An aspartate on a loop of the target, a B30.2/SPRY domain-containing protein from Percomorphaceae, sat at the center of a cluster of antibody side chains. Nearby, a more aromatic surface faced the light chain's first loop.

Target: KGCFPCHCHLRTRAGFLRYSRDITLDPNTANTNLVLSEGDRKVTLVRQHHSYPDHPDRFSYCSEILARESLTGRCYWEVETTGRGFSIAVSYKSISRAGSESGFGQNDKSWALEYYDNSYKFMCNDIQTPVSGPWSSRIGVYLDHSAGILSFYSVSETMTLLHTVQTTFTEPLYAGLWIYYDGDTAEICKLK

Starting Fv: VH: QVQLQQSGAELVKPGASVKLSCTPSGFTFTSYYIQWVKQRPEQGLEWIGRIKISNGNAKYDPKFQGKATITADTSSNTAYLQLSSLTSEDTAVYYCASEVTDETKNPDVWYWGQGTTVTVSS VL: DIEMTQSPSSLGVSVGEKVTMSCKSSQNEDIPMYPHDPVAWYQQKPGQSPKLLIYWASNRYSGVPDRFTGTGSGTDFTLTISSVKAEDLAVYYCQQSPLQPYTFGAGTKLELK

Here is the predicted structure of the unmutated complex.
Amino acid sequence: KGCFPCHCHLRTRAGFLRYSRDITLDPNTANTNLVLSEGDRKVTLVRQHHSYPDHPDRFSYCSEILARESLTGRCYWEVETTGRGFSIAVSYKSISRAGSESGFGQNDKSWALEYYDNSYKFMCNDIQTPVSGPWSSRIGVYLDHSAGILSFYSVSETMTLLHTVQTTFTEPLYAGLWIYYDGDTAEICKLK
Amino acid sequence: QVQLQQSGAELVKPGASVKLSCTPSGFTFTSYYIQWVKQRPEQGLEWIGRIKISNGNAKYDPKFQGKATITADTSSNTAYLQLSSLTSEDTAVYYCASEVTDETKNPDVWYWGQGTTVTVSS
Amino acid sequence: DIEMTQSPSSLGVSVGEKVTMSCKSSQNEDIPMYPHDPVAWYQQKPGQSPKLLIYWASNRYSGVPDRFTGTGSGTDFTLTISSVKAEDLAVYYCQQSPLQPYTFGAGTKLELK
């Protein structure tokens, strides 16, 4: 299938935490229905437009946001979610900000784990791959940019691999979040 | 200006298959979806499915699974709708549609082709 | 599936009359939130393809006369024609997006008395 087997030495959360990164969300990219909190680490979808300055990097169609930091080398981060629907992604900065092409996983510039309708799917270029695995409010993401490896984990008392993909990344990558339902949240966790 | 040119009317027999075409012009084909819609005589509009032209990925309303096959040829910028095992229920006008690109920046807002009439008669 | 319920199914009018037609959506139960109401209104005259009138519930498409106004949010949407002209005789459809399958209302047919 093109998936690369997970590295055996990365089987515990402690092993992944070696590659943790401080990641903050970029308010200049936030759709106007997204409100940031917790030091630009948490985003909440709201019905009222939030007042933001105009910016060419702002998502105008989907309720999406990108992080500020490019992801280089080997990176690990965790996202804590509340609610019923979201996508957790990596994306090139060159992704369209408007129209249907701007959705994470809808294009060839982004790769996303979607949770929707009580199931996980992996999304890239409008192609859905069903994903089996235990639900958790906390999802771990591992990226090895040069090796072209991206993996998603359900994080609870244990870490369970949800999906891994092997591809070639040709541009710097950024963490991305897409929130589907009013009142739902996603937060990039502080890791120690 | 967006233009969607659809193939000509078809008169076909029950049990046969037909393949309809839709060729958009006036915008780049690689960034958009082509939608297909059925309208029976004196009835409303039914979405059949759509294709992402750049990778050939098609999705369908469950009611048309097995009846409709949507494909595309990126070298000719043409999308196709194939209908199989035709019955009188397939007699309809079939439209293709694409997002409006210039004004709204909303890919779910559609500009429509002229329609192709398919008549299934014994 | 998202269902779009249009009413009335037909409406007899006189030239110059104000008319209002309704479209109700079941979208709140299972639709991901987008930054704008994803409802469009189309006009279809006999023998013609549908033509876009209103997008995002209330935005008039280019070249559409000012007499056409879309309003509404959430699940309830309305198309109003402030002063009907003979050329407005058509069937009017609402459509929800962005969720697939894309759903059309059954239509409201506007006829002269």

All structures and changes in binding were predicted by computation, and none was confirmed experimentally. HC and LC mark the antibody's heavy and light chain residues, numbered sequentially along each chain; unmarked residues are the target's. The aspartate was D126, and each trial modified the incumbent, the best design to that point.

## Trial 1

HC R50->Q, LC Y34->H and LC P35->L replaced, respectively, a salt bridge to D126, a ring against W178, and a proline among N31, N33, Y61 and C62. Predicted affinity fell sharply. No reliable pose emerged, so the damage could not be apportioned, though both chains had been disturbed at once.

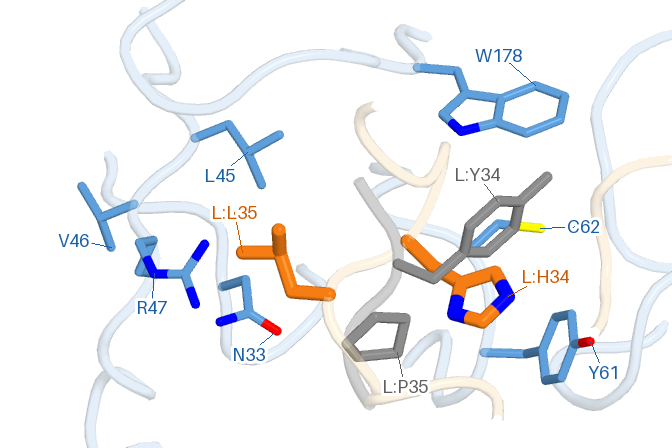
LC P35->L and LC Y34->H near Y61, C62 and W178, with old side chains gray, new ones orange and target residues blue. In every panel, a dashed line is a polar contact in that particular model; only those that persist from model to model count as bonds in the text.

## Trial 2

HC P107->Y changed a CDR-H3 proline lying against Y61, G99 and S100, while LC I31->L changed a residue without steady contact. The variant was predicted to bind better and became the incumbent. The new tyrosine only grazed Y61, and the leucine Y181. The benefit may have been indirect: HC D108 gained hydrogen bonds to S100, and LC D30 a salt bridge to R47.

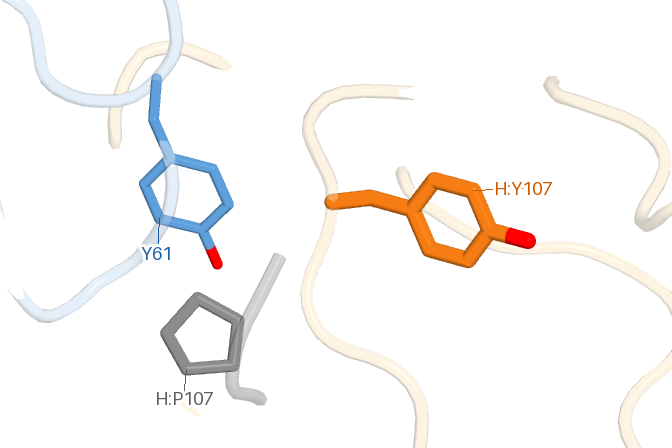
HC P107->Y beside Y61, with the old binder laid onto the new pose.

## Trial 3

HC K59->S removed a lysine that bonded to both the carboxylate and backbone of D126, and LC L99->I altered a contact with Y116. The modelled complex bound more loosely. Isoleucine still met Y116, but serine lost hold of the target, suggesting that the lysine's reach and charge were missed.

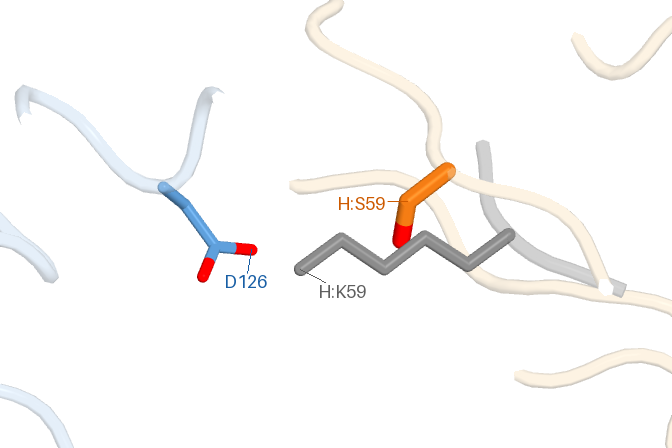
HC K59->S beside D126.

## Trial 4

HC T101->N changed a residue resting on A98 and G99, and LC Y34->H one resting on C62 and W178. The predicted interface was less stable. Asparagine kept only G99, and histidine traded C62 for Y180. Either polar replacement may have fitted less snugly.

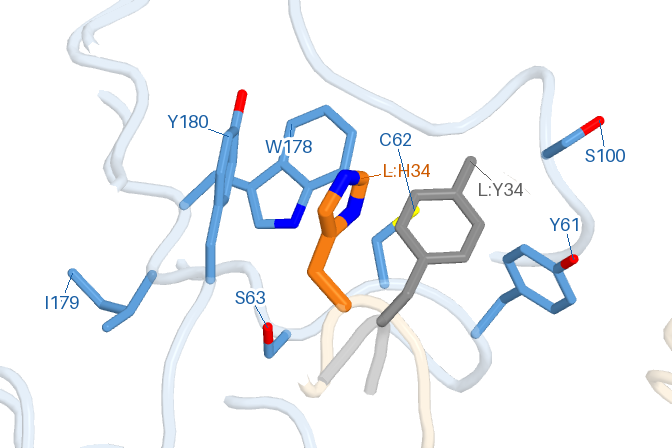
LC Y34->H among Y61, C62, W178 and Y180.

## Trial 5

HC K52->L replaced a lysine that paired with E101, hydrogen-bonded to the Q106 backbone and touched D126. LC Y34->F removed the hydroxyl from the ring against C62 and W178. Binding was computed to be far weaker than the incumbent's. Leucine merely brushed D126 and could supply neither polar bond, a likely cost. Phenylalanine, like histidine before it, exchanged C62 for Y180, and neighboring light chain packing also thinned.

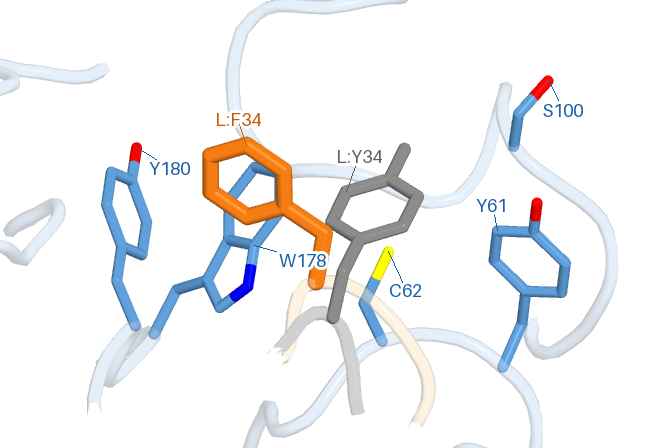
LC Y34->F near C62, W178 and Y180.

## Trial 6

HC N55->H and LC D37->F replaced a hydrogen bond to the N125 backbone and a salt bridge to R47. Set against the incumbent, predicted binding was greatly inferior. Histidine only leaned on N125, and phenylalanine found no steady partner. Added ring bulk apparently did not compensate for the lost polar bonds.

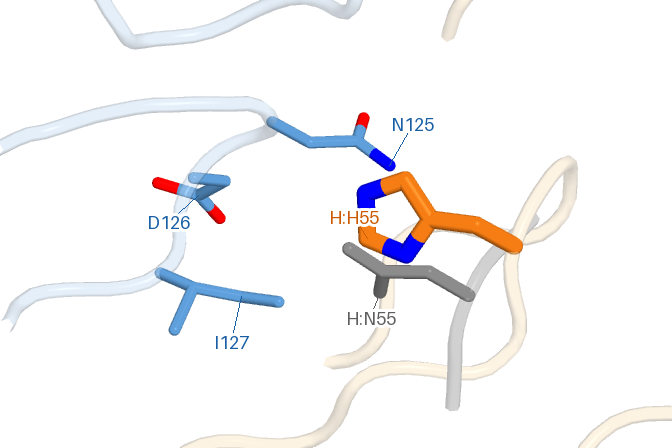
HC N55->H beside N125, D126 and I127.

## Trial 7

HC R50->W, HC D108->F and LC Y34->M replaced the arginine paired with D126, the aspartate holding S100 and touching Y61, and the tyrosine against C62 and W178. Much of the predicted affinity was lost. The complex could not be placed with confidence, as in the earlier trial that removed HC R50. That arginine was therefore a suspect, but LC Y34 had changed both times too.

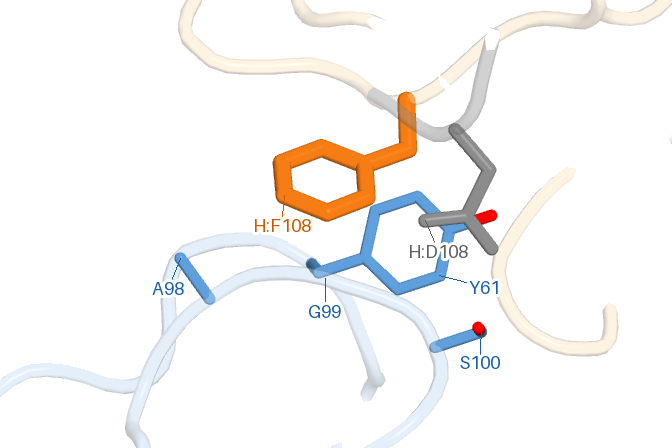
HC D108->F near Y61, G99 and S100.

## Trial 8

LC P32->I and LC M33->R changed adjacent CDR-L1 residues. The proline had touched Y181; the methionine had packed on N33, L45, V46 and R47 and bonded backbone to backbone with Y180. The pair was predicted to improve binding and was carried forward.

The loop seemed to shift register, with isoleucine taking over L45, R47 and the Y180 backbone bond while also meeting D182. Arginine lay against W178 and Y180, formed a salt bridge with E114, and made backbone hydrogen bonds with S63, W178 and Y180. A long side chain with a charged tip plausibly suited aromatic walls beside an acid. LC D30 also gained R84, although LC D37 let go of R47.

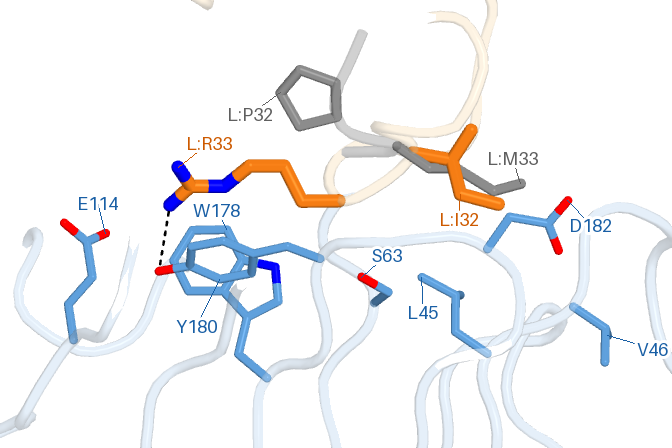
LC M33->R and LC P32->I among L45, S63, E114, W178 and Y180.

## Trial 9

HC N57->K replaced an asparagine touching I127 and bonded to the D126 backbone. LC D30->E lengthened an acid paired with R47 and R84 and backbone-bonded to D182, and LC P98->G removed a contact with Y61. The variant was expected to bind far more loosely. Lysine kept only I127, glutamate lost R47, and glycine made no steady contact. Charge alone was seemingly insufficient without the original geometry.

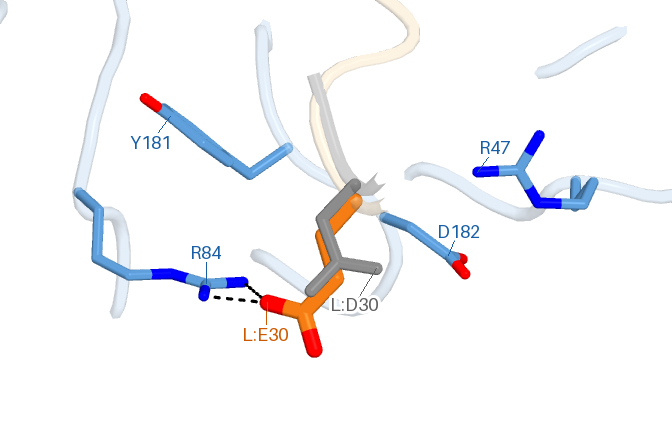
LC D30->E near R47, R84 and D182.

## Trial 10

LC I32->G stripped the side chain packed on L45, R47 and D182, and LC P98->M replaced the proline against Y61. The modelled interface became less stable. Glycine kept the Y180 backbone bond and added one to S63, which probably could not make up for the missing packing. Methionine did not engage the target.

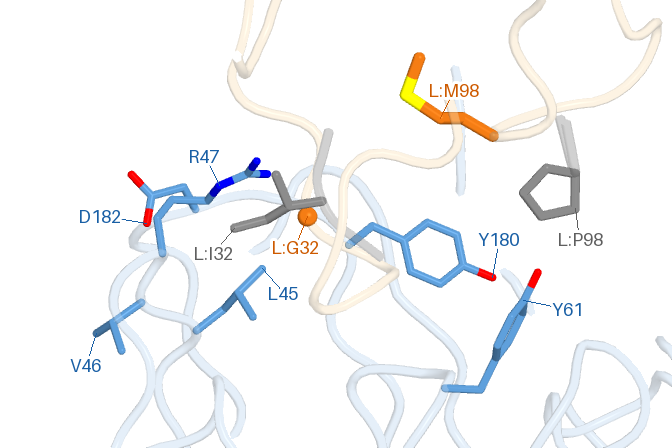
LC I32->G and LC P98->M with L45, R47, Y61 and D182.

## Trial 11

LC N28->E changed a residue grazing Y181, LC D30->F the acid between R47 and R84, and LC H36->M a contact with Y61. Predicted binding was weaker than the incumbent's. Glutamate picked up R47 and methionine kept Y61, but phenylalanine lost contact altogether. Relocating the acid apparently failed to replace the bonds to R84 and D182.

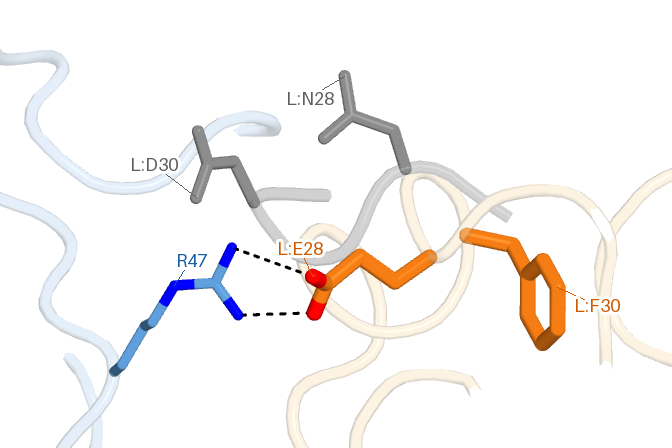
LC D30->F and LC N28->E near R47, with the old binder laid onto the new pose.

## Trial 12

LC D30->N neutralized that same acid, and LC R33->W replaced the arginine engaging S63, E114, W178 and Y180. In the prediction, this variant was markedly inferior. Asparagine only skimmed R47 and Y180. Tryptophan still packed on W178 and Y180 but had none of arginine's polar bonds, suggesting that packing alone could not anchor this stretch.

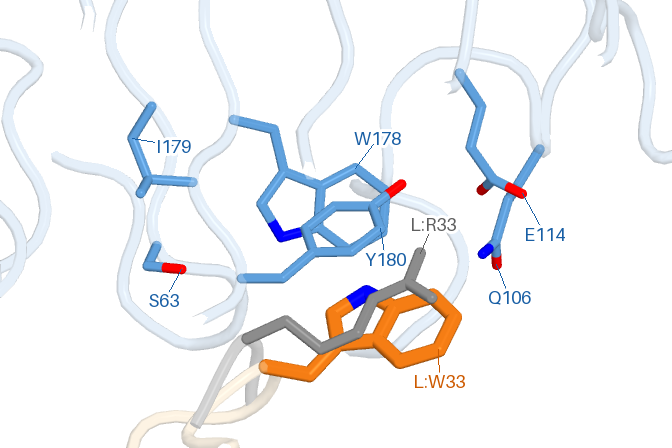
LC R33->W among S63, E114, W178 and Y180.

## Trial 13

HC K52->A, LC I32->G and LC H36->G cut away side chains that had held, respectively, E101 and Q106; L45, R47 and D182; and Y61. Predicted affinity dropped steeply. Without a dependable pose, no single cause could be identified, though earlier trials replacing HC K52 or LC I32 had also fared poorly.

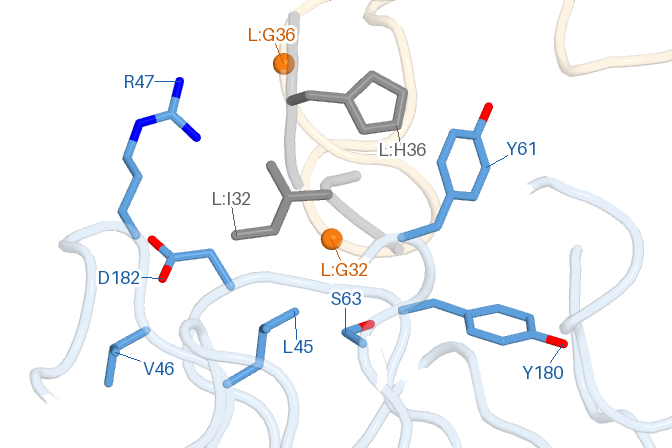
LC I32->G and LC H36->G with L45, R47, Y61 and D182.

## Trial 14

HC I34->M and LC P38->L changed residues without steady target contact, while LC P98->E replaced the proline against Y61. The combination was predicted to bind better and became the incumbent. Leucine now packed on Y61, whereas methionine and glutamate made no steady contact. LC P98 had lost Y61 with every replacement, so leucine may have compensated here, but the contacts did not fully explain the gain.

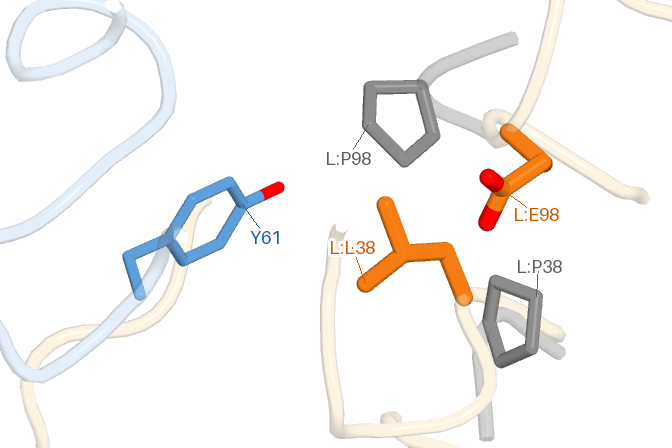
LC P38->L and LC P98->E near Y61.

## What the target wanted

That variant was the best overall, with a confidently modelled interface and far better predicted binding than the start. It carried HC I34->M and P107->Y, together with LC I31->L, P32->I, M33->R, P38->L and P98->E.

Final Fv: VH: QVQLQQSGAELVKPGASVKLSCTPSGFTFTSYYMQWVKQRPEQGLEWIGRIKISNGNAKYDPKFQGKATITADTSSNTAYLQLSSLTSEDTAVYYCASEVTDETKNYDVWYWGQGTTVTVSS VL: DIEMTQSPSSLGVSVGEKVTMSCKSSQNEDLIRYPHDLVAWYQQKPGQSPKLLIYWASNRYSGVPDRFTGTGSGTDFTLTISSVKAEDLAVYYCQQSELQPYTFGAGTKLELK

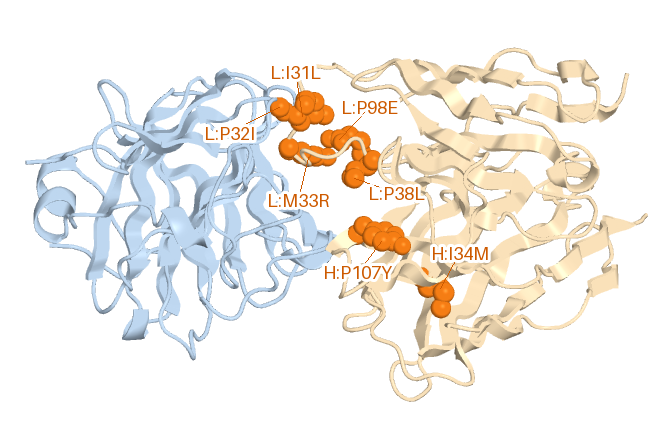
The final complex, target pale blue and binder pale orange, with side chains that differ from the start as orange spheres.

No substitution was tested alone, so these preferences remain inferences. On the heavy chain, the predictions favored basic side chains facing acids: HC R50 and HC K59 at D126, and HC K52 at E101. They also favored asparagines at HC 55 and 57 for the backbone of N125 and D126, and aspartate at HC 108 for S100.

On the light chain, they favored aspartate at LC 30 facing R84, a branched hydrophobe at LC 32 against L45, and arginine at LC 33 along W178 and Y180. That arginine kept its packing and backbone bonds in the final model, though not its E114 salt bridge. Tyrosine at LC 34, proline at LC 35 and leucine at LC 38 covered the surface around Y61 and C62.

The predictions argued against trading charged or hydrogen-bonding anchors for hydrophobic bulk, trimming packed side chains to glycine, and assuming that a similar residue would preserve a precisely placed bond.